# Tuning a nanobody against very short patch repair endonuclease

The target is the bacterial very short patch repair endonuclease.

Target sequence: MDVHDKKTRSFNMSQIKSSGTKPEKTVRSLCHKLGLRFRLNRTIHGTKPDLVLVSRKLAVFVHGCFWHSHNCKFGNVYPKTNAIFWAEKRQRTLERDFQNIKNLEENSWSALVIWECDLKDLDKTQKIILDKISTLF

Starting nanobody, numbered sequentially along its chain: QVQLQESGGGLVQAGGSLRLSCAASGSISSARQVGWYRQAPGKQREFVAISAGDIAASAGSVKGRFTISRDNAKNTVYLQMNSLEPEDTAVYYCNVIIRSQIYWGQGTQVTVSA

Backbone model:
């Protein structure tokens, strides 16, 4: 395992939090700044998005890159300690992610995934949100 | 769209060996993770072995007996199974993870007789 202790500890601490974390708050603030109306704490066709744009039938998920196996430097980390535990949990998360998108799309809802690593660039993240919304008309 | 097909299963006596193969329809050189799972009748699918980066690990129940490997040039993942026991009887599935997508094979039956 070639992961810096500081980076591993910081990454692990951010993955302990389940909701109301800084990444989710950042996306909420950005949506609010953009004048988008959203709801929290909604279950949509068996999925639990981090926020929902109801009028646009858009479910937004803020994904931690490690837990959701994003193809980036944060998601390409493979802890040697308890390797099978981490691999099994991350794989189960991918299966749930796939099923969530399938459930939404089968019911005429759209999904948008926002990766935590992209939140460092708020202008890019804003463009991602607006581009997605423009495809829903 | 990667399709996976397992082969090499069958009937073997306890103490015997089998080598499972998992052929991919496309390149697996970019796969961040390859793995083997198994499911016995009436039981949940369980993790058998994983290869990711320079790490290879096996479940405790098969440690020292089963070894995962892969050949990127042949787009194939392998599971070498030694010292087989009747409790290893299951349908064995391979998977690969590419760009946050998981692909599963259809499974191959392994039956270990006493």
């Amino acid at each position: 395992m070639d992961v810096h202790d500081k980076k591993t500890r910081s990454f692990n601490m951010s993955q302990i939090k389940s909701s109301g974390t800084k990444p989710e708050k950042t996306v909420r603030s950005l949506c609010h700044k953009l004048g988008l109306r959203f709801r929290l704490n909604r279950t949509i066709h068996g999925t639990k998005p981090d926020l929902v744009l109801v009028s646009r039938k858009l479910a937004v998920f803020v994904h931690g890159c490690f837990w959701h196996s994003h193809n980036c430097k944060f998601g390409n980390v493979y802890p040697k300690t308890n390797a099978i535990f981490w691999a099994e949990k991350r794989q189960r998360t991918l299966e749930r992610d796939f099923q969530n998108i399938k459930n939404l799309e089968e019911n005429s809802w759209s999904a948008l995934v926002i990766w935590e690593c992209d939140l460092k660039d708020l202008d890019k993240t804003q463009k991602i949100i607006l581009d997605k919304i423009s495809t829903l008309f | 769209q990667v399709q996976l097909q397992e082969s090499g299963g069958g009937l073997v006596q306890a103490g015997g060996s089998l080598r499972l193969s998992c052929a991919a329809s496309g390149s697996i050189s970019s796969a961040r993770q390859v793995g083997w799972y198994r499911q016995a009748p009436g039981k949940q699918r369980e993790f058998v072995a994983i290869s990711a980066g320079d790490i290879a690990a096996s479940a405790g129940s098969v440690k020292g007996r089963f070894t995962i490997s892969r050949d990127n040039a042949k787009n194939t993942v392998y599971l070498q199974m030694n010292s087989l026991e009747p409790e290893d009887t299951a349908v064995y599935y391979c998977n690969v993870i590419i760009r946050s997508q998981i692909y599963w094979g259809q499974g191959t039956q392994v039956t270990v007789s006493a």

All structures and binding effects here are computational predictions, not experimental measurements.

## The CDRs and the target's loops

Is the variant that swaps the nanobody's arginine 32 to methionine and isoleucine 50 to tryptophan going to bind worse? No, it is predicted to bind about equally, so the start remains the running best.

In CDR1, Arg32 hydrogen-bonds to the target's Asn76 and nearby loop backbone, but lies close to the target's like-charged Arg90. Met32 simply rests against that loop, so relief from repulsion may offset the lost bonds. In CDR2, Trp50 meets target Ala87 just as isoleucine does.

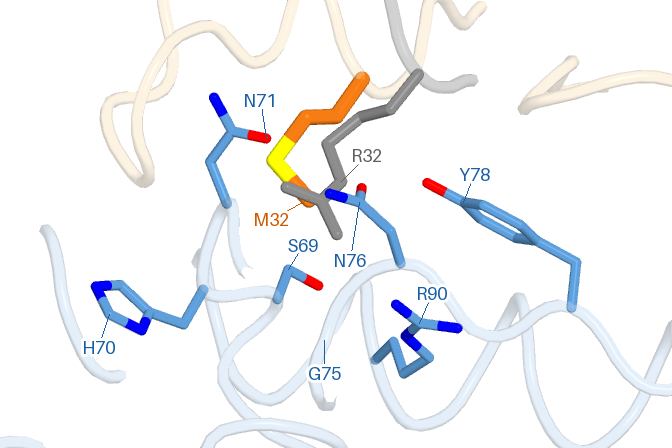
Arginine 32 (gray) to methionine (orange), with target Ser69, Asn76, Tyr78 and Arg90 among the residues in blue. These views use one predicted model apiece and draw its polar contacts as dashes; the description keeps to bonds found in a majority of the models.

Does serine 58 to tyrosine improve complementarity with the target? No, predicted binding worsens, and the swap is dropped. Ser58, in CDR2, only grazes target Ile84. The variant cannot be placed reliably on the target, so the cause is uncertain.

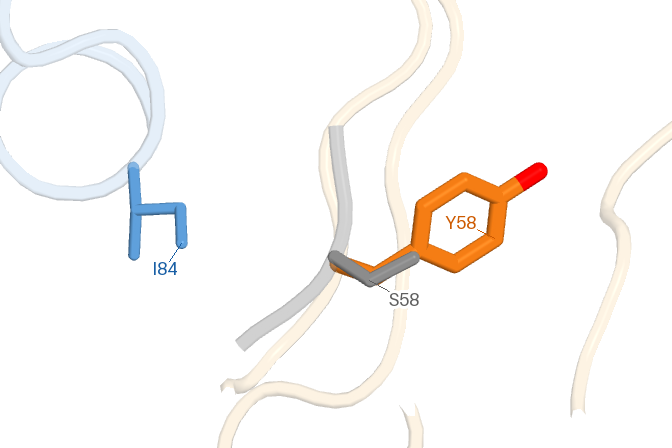
Serine 58 to tyrosine, with target Ile84.

Do arginine 32 to asparagine and arginine 99 to asparagine compromise recognition? No, predicted recognition improves, and this variant becomes the running best.

Asn32 keeps hydrogen bonds to target Asn76 and Tyr78 without bringing a positive charge near Arg90. In CDR3, Arg99 hardly reaches target Asn71, whereas Asn99 lies against it and bonds to its backbone. The binder's Gln33 and Ser100 also gain contact with target Ala87 and Trp115, respectively. Short, neutral polar groups may suit this loop, though neither swap is tested alone.

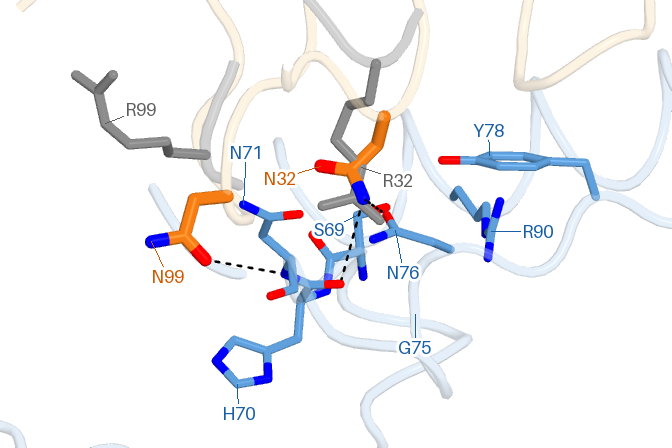
Arginines 32 and 99 to asparagine, with target Ser69, Asn71, Asn76, Tyr78 and Arg90.

## The rim of the interface

On this new background, does the serine 58 to tyrosine variant retain less affinity than the running best? No, it is predicted to hold more, and Tyr58 is kept. Both side chains merely brush target Ile84, so contacts do not explain the gain. The same swap can evidently fare differently in different backgrounds.

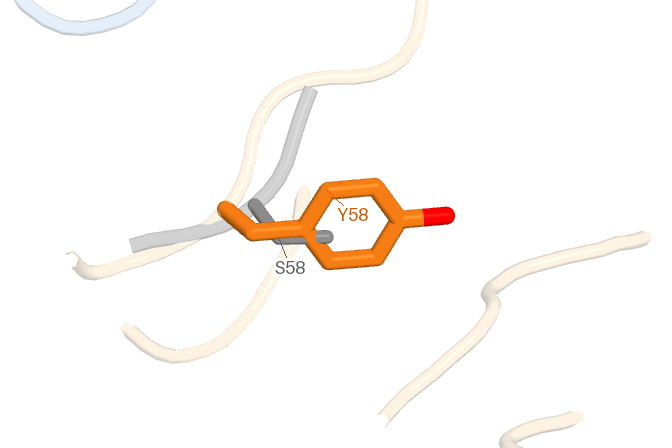
Serine 58 to tyrosine, with no target residue close enough to draw.

Would serine 29 to alanine help or hurt the interaction? Neither, really, by the prediction, so Ser29 stays. Neither side chain makes lasting contact with the target from this CDR1 position, which fits the result.

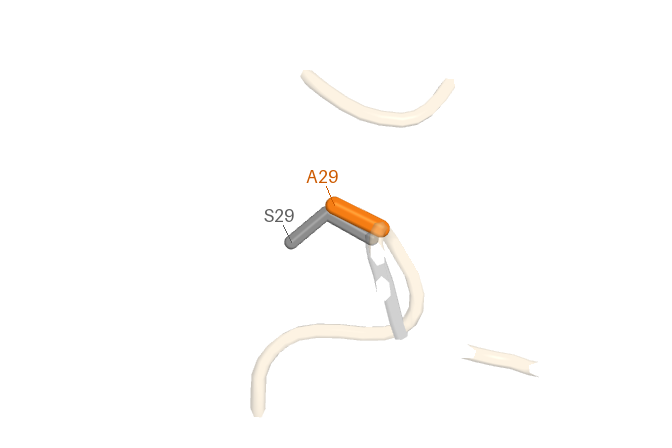
Serine 29 to alanine, with no target residue in drawing range.

Is the alanine 56 to leucine variant going to bind worse? No, it is expected to bind better, and Leu56 is carried forward. This CDR2 position has no stable target contact before or after, so the effect may be indirect. Elsewhere, the binder's Tyr37 gains a hydrogen bond to target Glu88 and its Ile102 meets target Glu95, while its Asn99 stops packing against target Asn71.

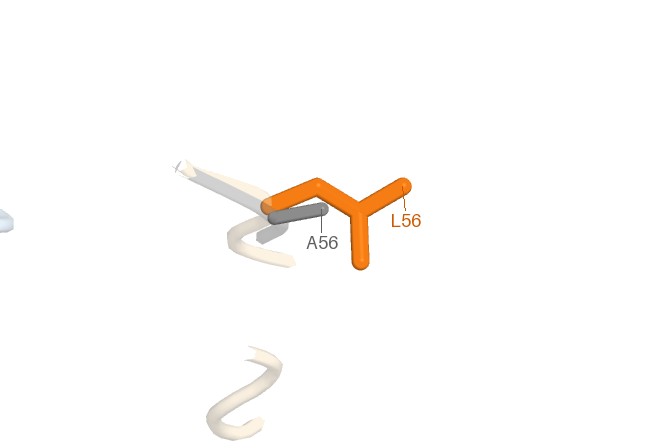
Alanine 56 to leucine, with no target residue near enough to show.

## Along the target's helix and neighboring loops

Do asparagine 32 to tyrosine and serine 100 to threonine improve complementarity? No, predicted binding worsens greatly, and both are discarded.

Tyr32 spreads across the target loop and bonds to Gly75 and Arg90, but gives up the bond to Asn76. In CDR3, Thr100 touches target Leu94 and Trp115 but loses serine's hydrogen bonds to the His68 and Ser69 backbone. The binder's Gln33 and Tyr37 also lose bonds to the helix. The added bulk seems a poor trade for these polar links, though the swaps cannot be judged separately.

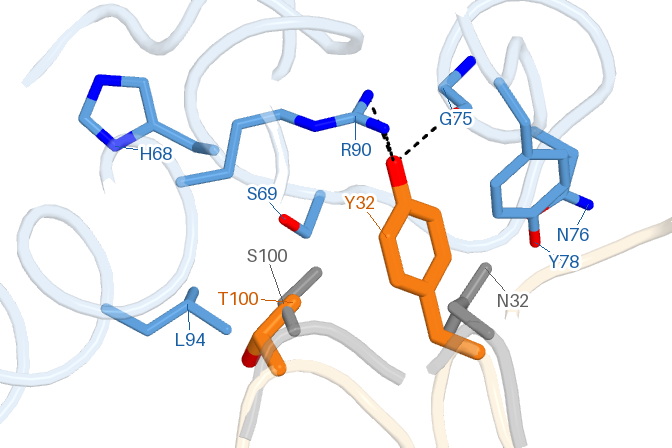
Asparagine 32 to tyrosine and serine 100 to threonine, with target His68, Ser69, Asn76, Tyr78, Arg90 and Leu94.

Do tyrosine 58 to arginine and isoleucine 102 to leucine compromise recognition? Yes, modelled recognition suffers, and the running best stands.

Arg58 skims target Ile84 as tyrosine does, and Leu102 in CDR3 covers the same target residues as isoleucine: Gln91, Leu94 and Glu95. Elsewhere, hydrogen bonds disappear from binder Asn32 to target Tyr78 and from binder Trp104 to target Glu95. This suggests a shift in fit, which either swap could cause.

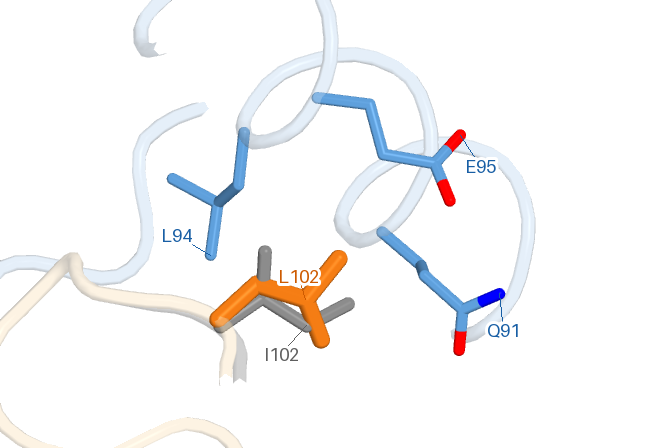
Isoleucine 102 to leucine, with target Gln91, Leu94 and Glu95.

Does the variant with glutamine 33 to tryptophan and alanine 52 to leucine retain less affinity? Yes, it is predicted to retain less, so neither swap is kept.

In CDR1, Trp33 lies across target Ala87, Arg90 and Gln91 but lacks glutamine's hydrogen bond to the Ala87 backbone. In CDR2, Ala52 nestles against target Tyr78 and Trp86, while Leu52 trades Trp86 for Ala87. The binder's Tyr37 also loses its bond to target Glu88, perhaps because the larger side chains change how the helix sits.

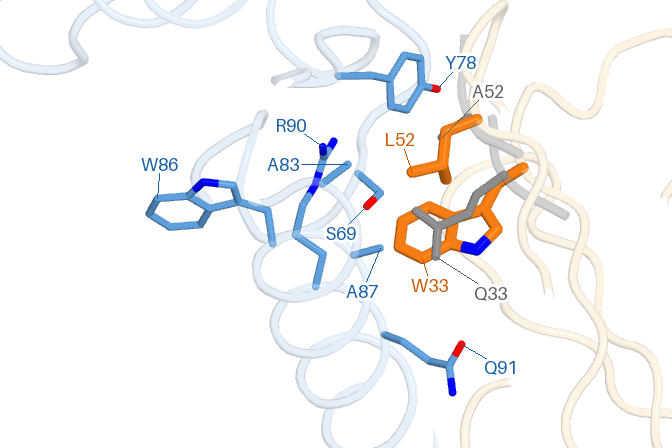
Glutamine 33 to tryptophan and alanine 52 to leucine, with target Tyr78, Trp86, Ala87, Arg90 and Gln91.

Would valine 34 to leucine and glutamine 101 to arginine help or hurt? They are predicted to help, and both join the running best.

In CDR3, Gln101 scarcely meets target Leu94, whereas Arg101 lies against target Phe98. Arginine's long chain and flat, charged tip generally suit aromatic rings. Position 34 in CDR1 has no persistent target contact either way, but could contribute from within the nanobody. The binder's Tyr37 also gains packing against target Glu88.

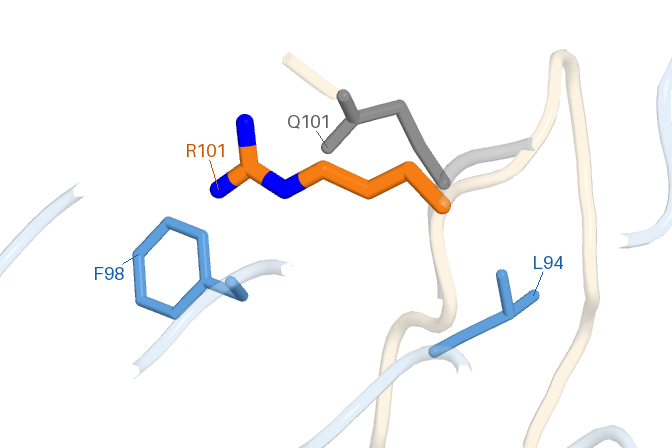
Glutamine 101 to arginine, with target Leu94 and Phe98.

## CDR2, CDR3 and the surface around target Tyr78

Is the variant with alanine 52 to tyrosine and isoleucine 55 to tyrosine going to bind worse? Yes, far worse in the prediction, and it is set aside.

Tyr52 keeps target Tyr78 and reaches Pro79, Ala83 and Ala87, but leaves Trp86. Tyr55 keeps isoleucine's contact with target Lys80 and adds Ala83. Meanwhile, the binder's Tyr37 loses its hold on target Glu88, suggesting that the rings gain local contact at the expense of the wider fit.

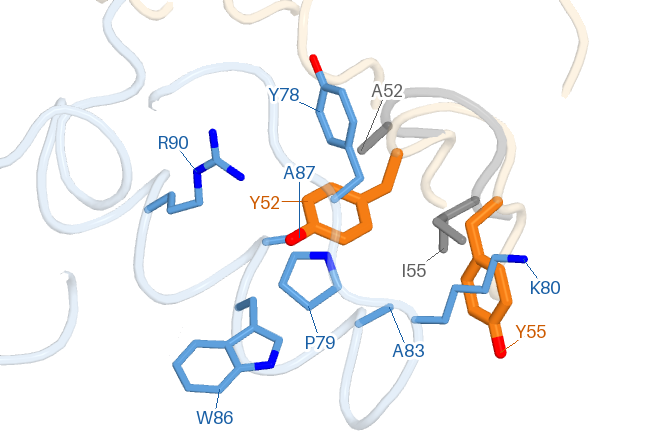
Alanine 52 and isoleucine 55 to tyrosine, with target Tyr78, Pro79, Lys80, Ala83, Trp86 and Ala87.

Do alanine 52 to glycine and isoleucine 102 to threonine improve complementarity? No, computed binding worsens sharply, and neither is adopted.

Without a methyl group, Gly52 loses target Trp86 and only grazes Tyr78. The smaller, more polar Thr102 keeps target Leu94 and Glu95 but loses Gln91. The binder's Tyr37 again parts from target Glu88. Reduced nonpolar packing at either site could account for the decline.

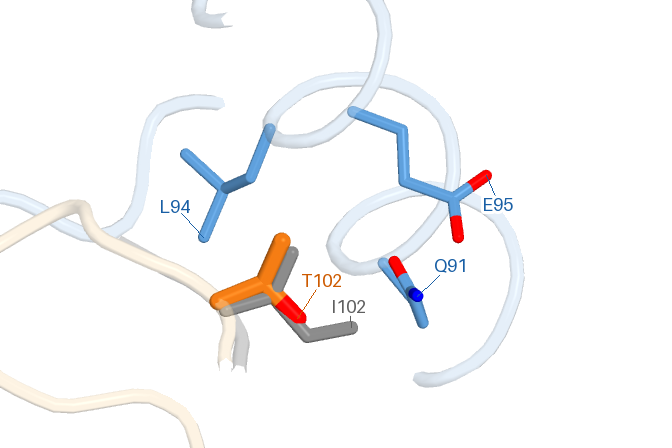
Isoleucine 102 to threonine, with target Gln91, Leu94 and Glu95.

Do glycine 53 to glutamate and isoleucine 55 to threonine compromise recognition? Yes, predicted recognition is compromised, and the running best is unchanged.

In CDR2, Glu53 presses against target Tyr78, which glycine hardly reaches. Thr55 bonds to that residue's backbone but gives up isoleucine's contact with target Lys80, and the binder's Ile97 loses target Gln91. The new contacts may not repay the lost packing.

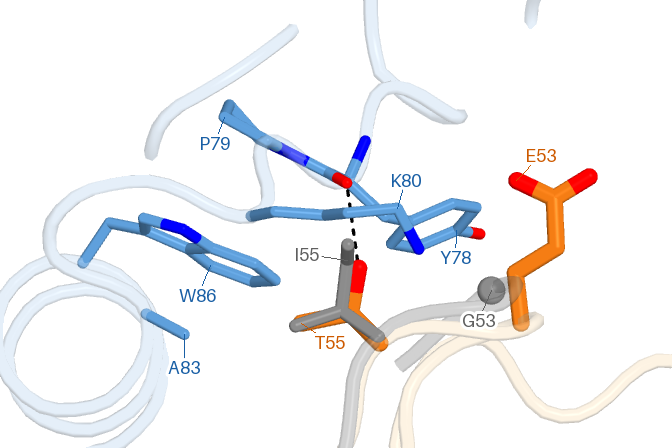
Glycine 53 to glutamate and isoleucine 55 to threonine, with target Tyr78, Pro79 and Lys80.

Does alanine 52 to tyrosine, on its own, leave less affinity than the running best has? Yes, predicted affinity is far lower, so Ala52 stays.

The ring again exchanges target Trp86 for Pro79, Ala83 and Ala87, and the binder's Tyr37 loses packing against target Glu88. This swap alone is enough for a large loss, probably because tyrosine is too big for alanine's niche.

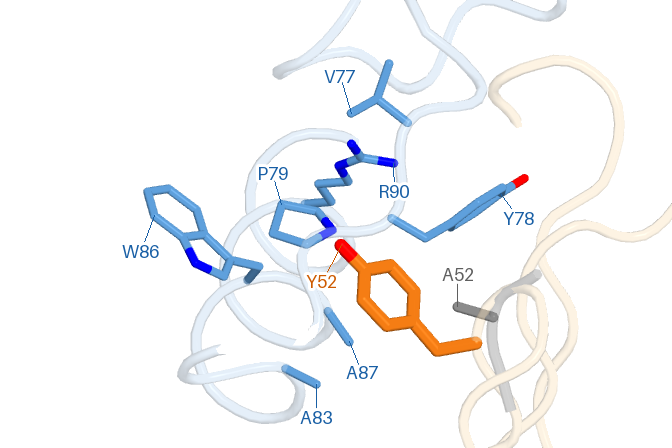
Alanine 52 to tyrosine, with target Tyr78, Pro79, Ala83, Trp86 and Ala87.

Would isoleucine 97 to arginine and isoleucine 102 to valine help or hurt? They are predicted to hurt badly, and neither is kept.

In CDR3, Ile97 rests on target Gln91 and Leu94. Arg97 leaves Gln91 and bonds to target Ser69 and Tyr78, bringing its charge near Arg90. The shorter Val102 loses target Glu95, and the binder's Asn32 and Gln33 each lose a hydrogen bond. Repulsion and lost contacts may both contribute.

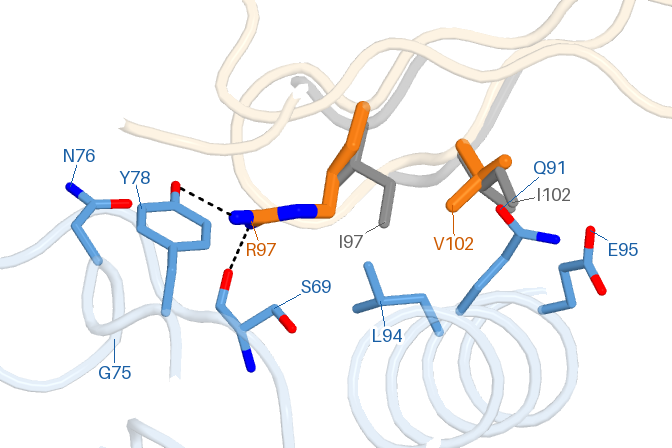
Isoleucine 97 to arginine and isoleucine 102 to valine, with target Ser69, Tyr78, Gln91, Leu94 and Glu95.

## The interface as a whole

The overall best carries Asn32, Leu34, Leu56, Tyr58, Asn99 and Arg101. It is predicted to bind far better than the start, with a confidently modelled interface.

Final sequence: QVQLQESGGGLVQAGGSLRLSCAASGSISSANQLGWYRQAPGKQREFVAISAGDILAYAGSVKGRFTISRDNAKNTVYLQMNSLEPEDTAVYYCNVIINSRIYWGQGTQVTVSA

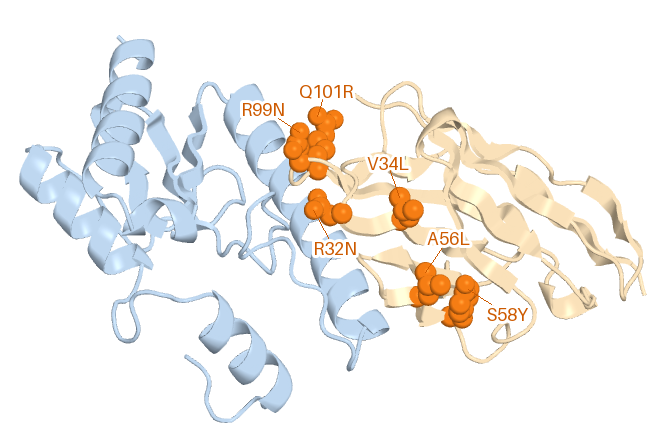
The final complex, with the target pale blue, the binder pale orange and side chains that differ from the start as orange spheres.

Along the target's helix, the predictions favor nonpolar cover from the binder: Phe47 and Ala57 on Ile84, Ile50 on Ala87, and Ile97 and Ile102 on Gln91 and Leu94. Hydrogen bonds accompany it, from binder Gln33 to the Ala87 backbone, Tyr37 to Glu88 and Gln91, Asn95 to Gln91, and Trp104 to Glu95. The binder's long Arg101 extends the contact to target Phe98. Several of these positions are never varied, so their support is only structural.

At the target's loops, the predictions favor small, neutral polar binder residues, with Asn32 bonding to target Asn76 and Tyr78, and Ser100 to the backbone of target His68 and Ser69. Nearby, they favor the binder's aliphatic Ile55 against target Lys80 and its compact Ala52 against target Tyr78 and Trp86.

The clearest thing to avoid in the binder is tyrosine at 52. On the weaker evidence of paired swaps, the predictions also disfavor leucine or glycine there, smaller side chains at 102, positive charge near target Arg90, and bulk that costs the hydrogen bonds of binder Gln33, Tyr37 or Ser100.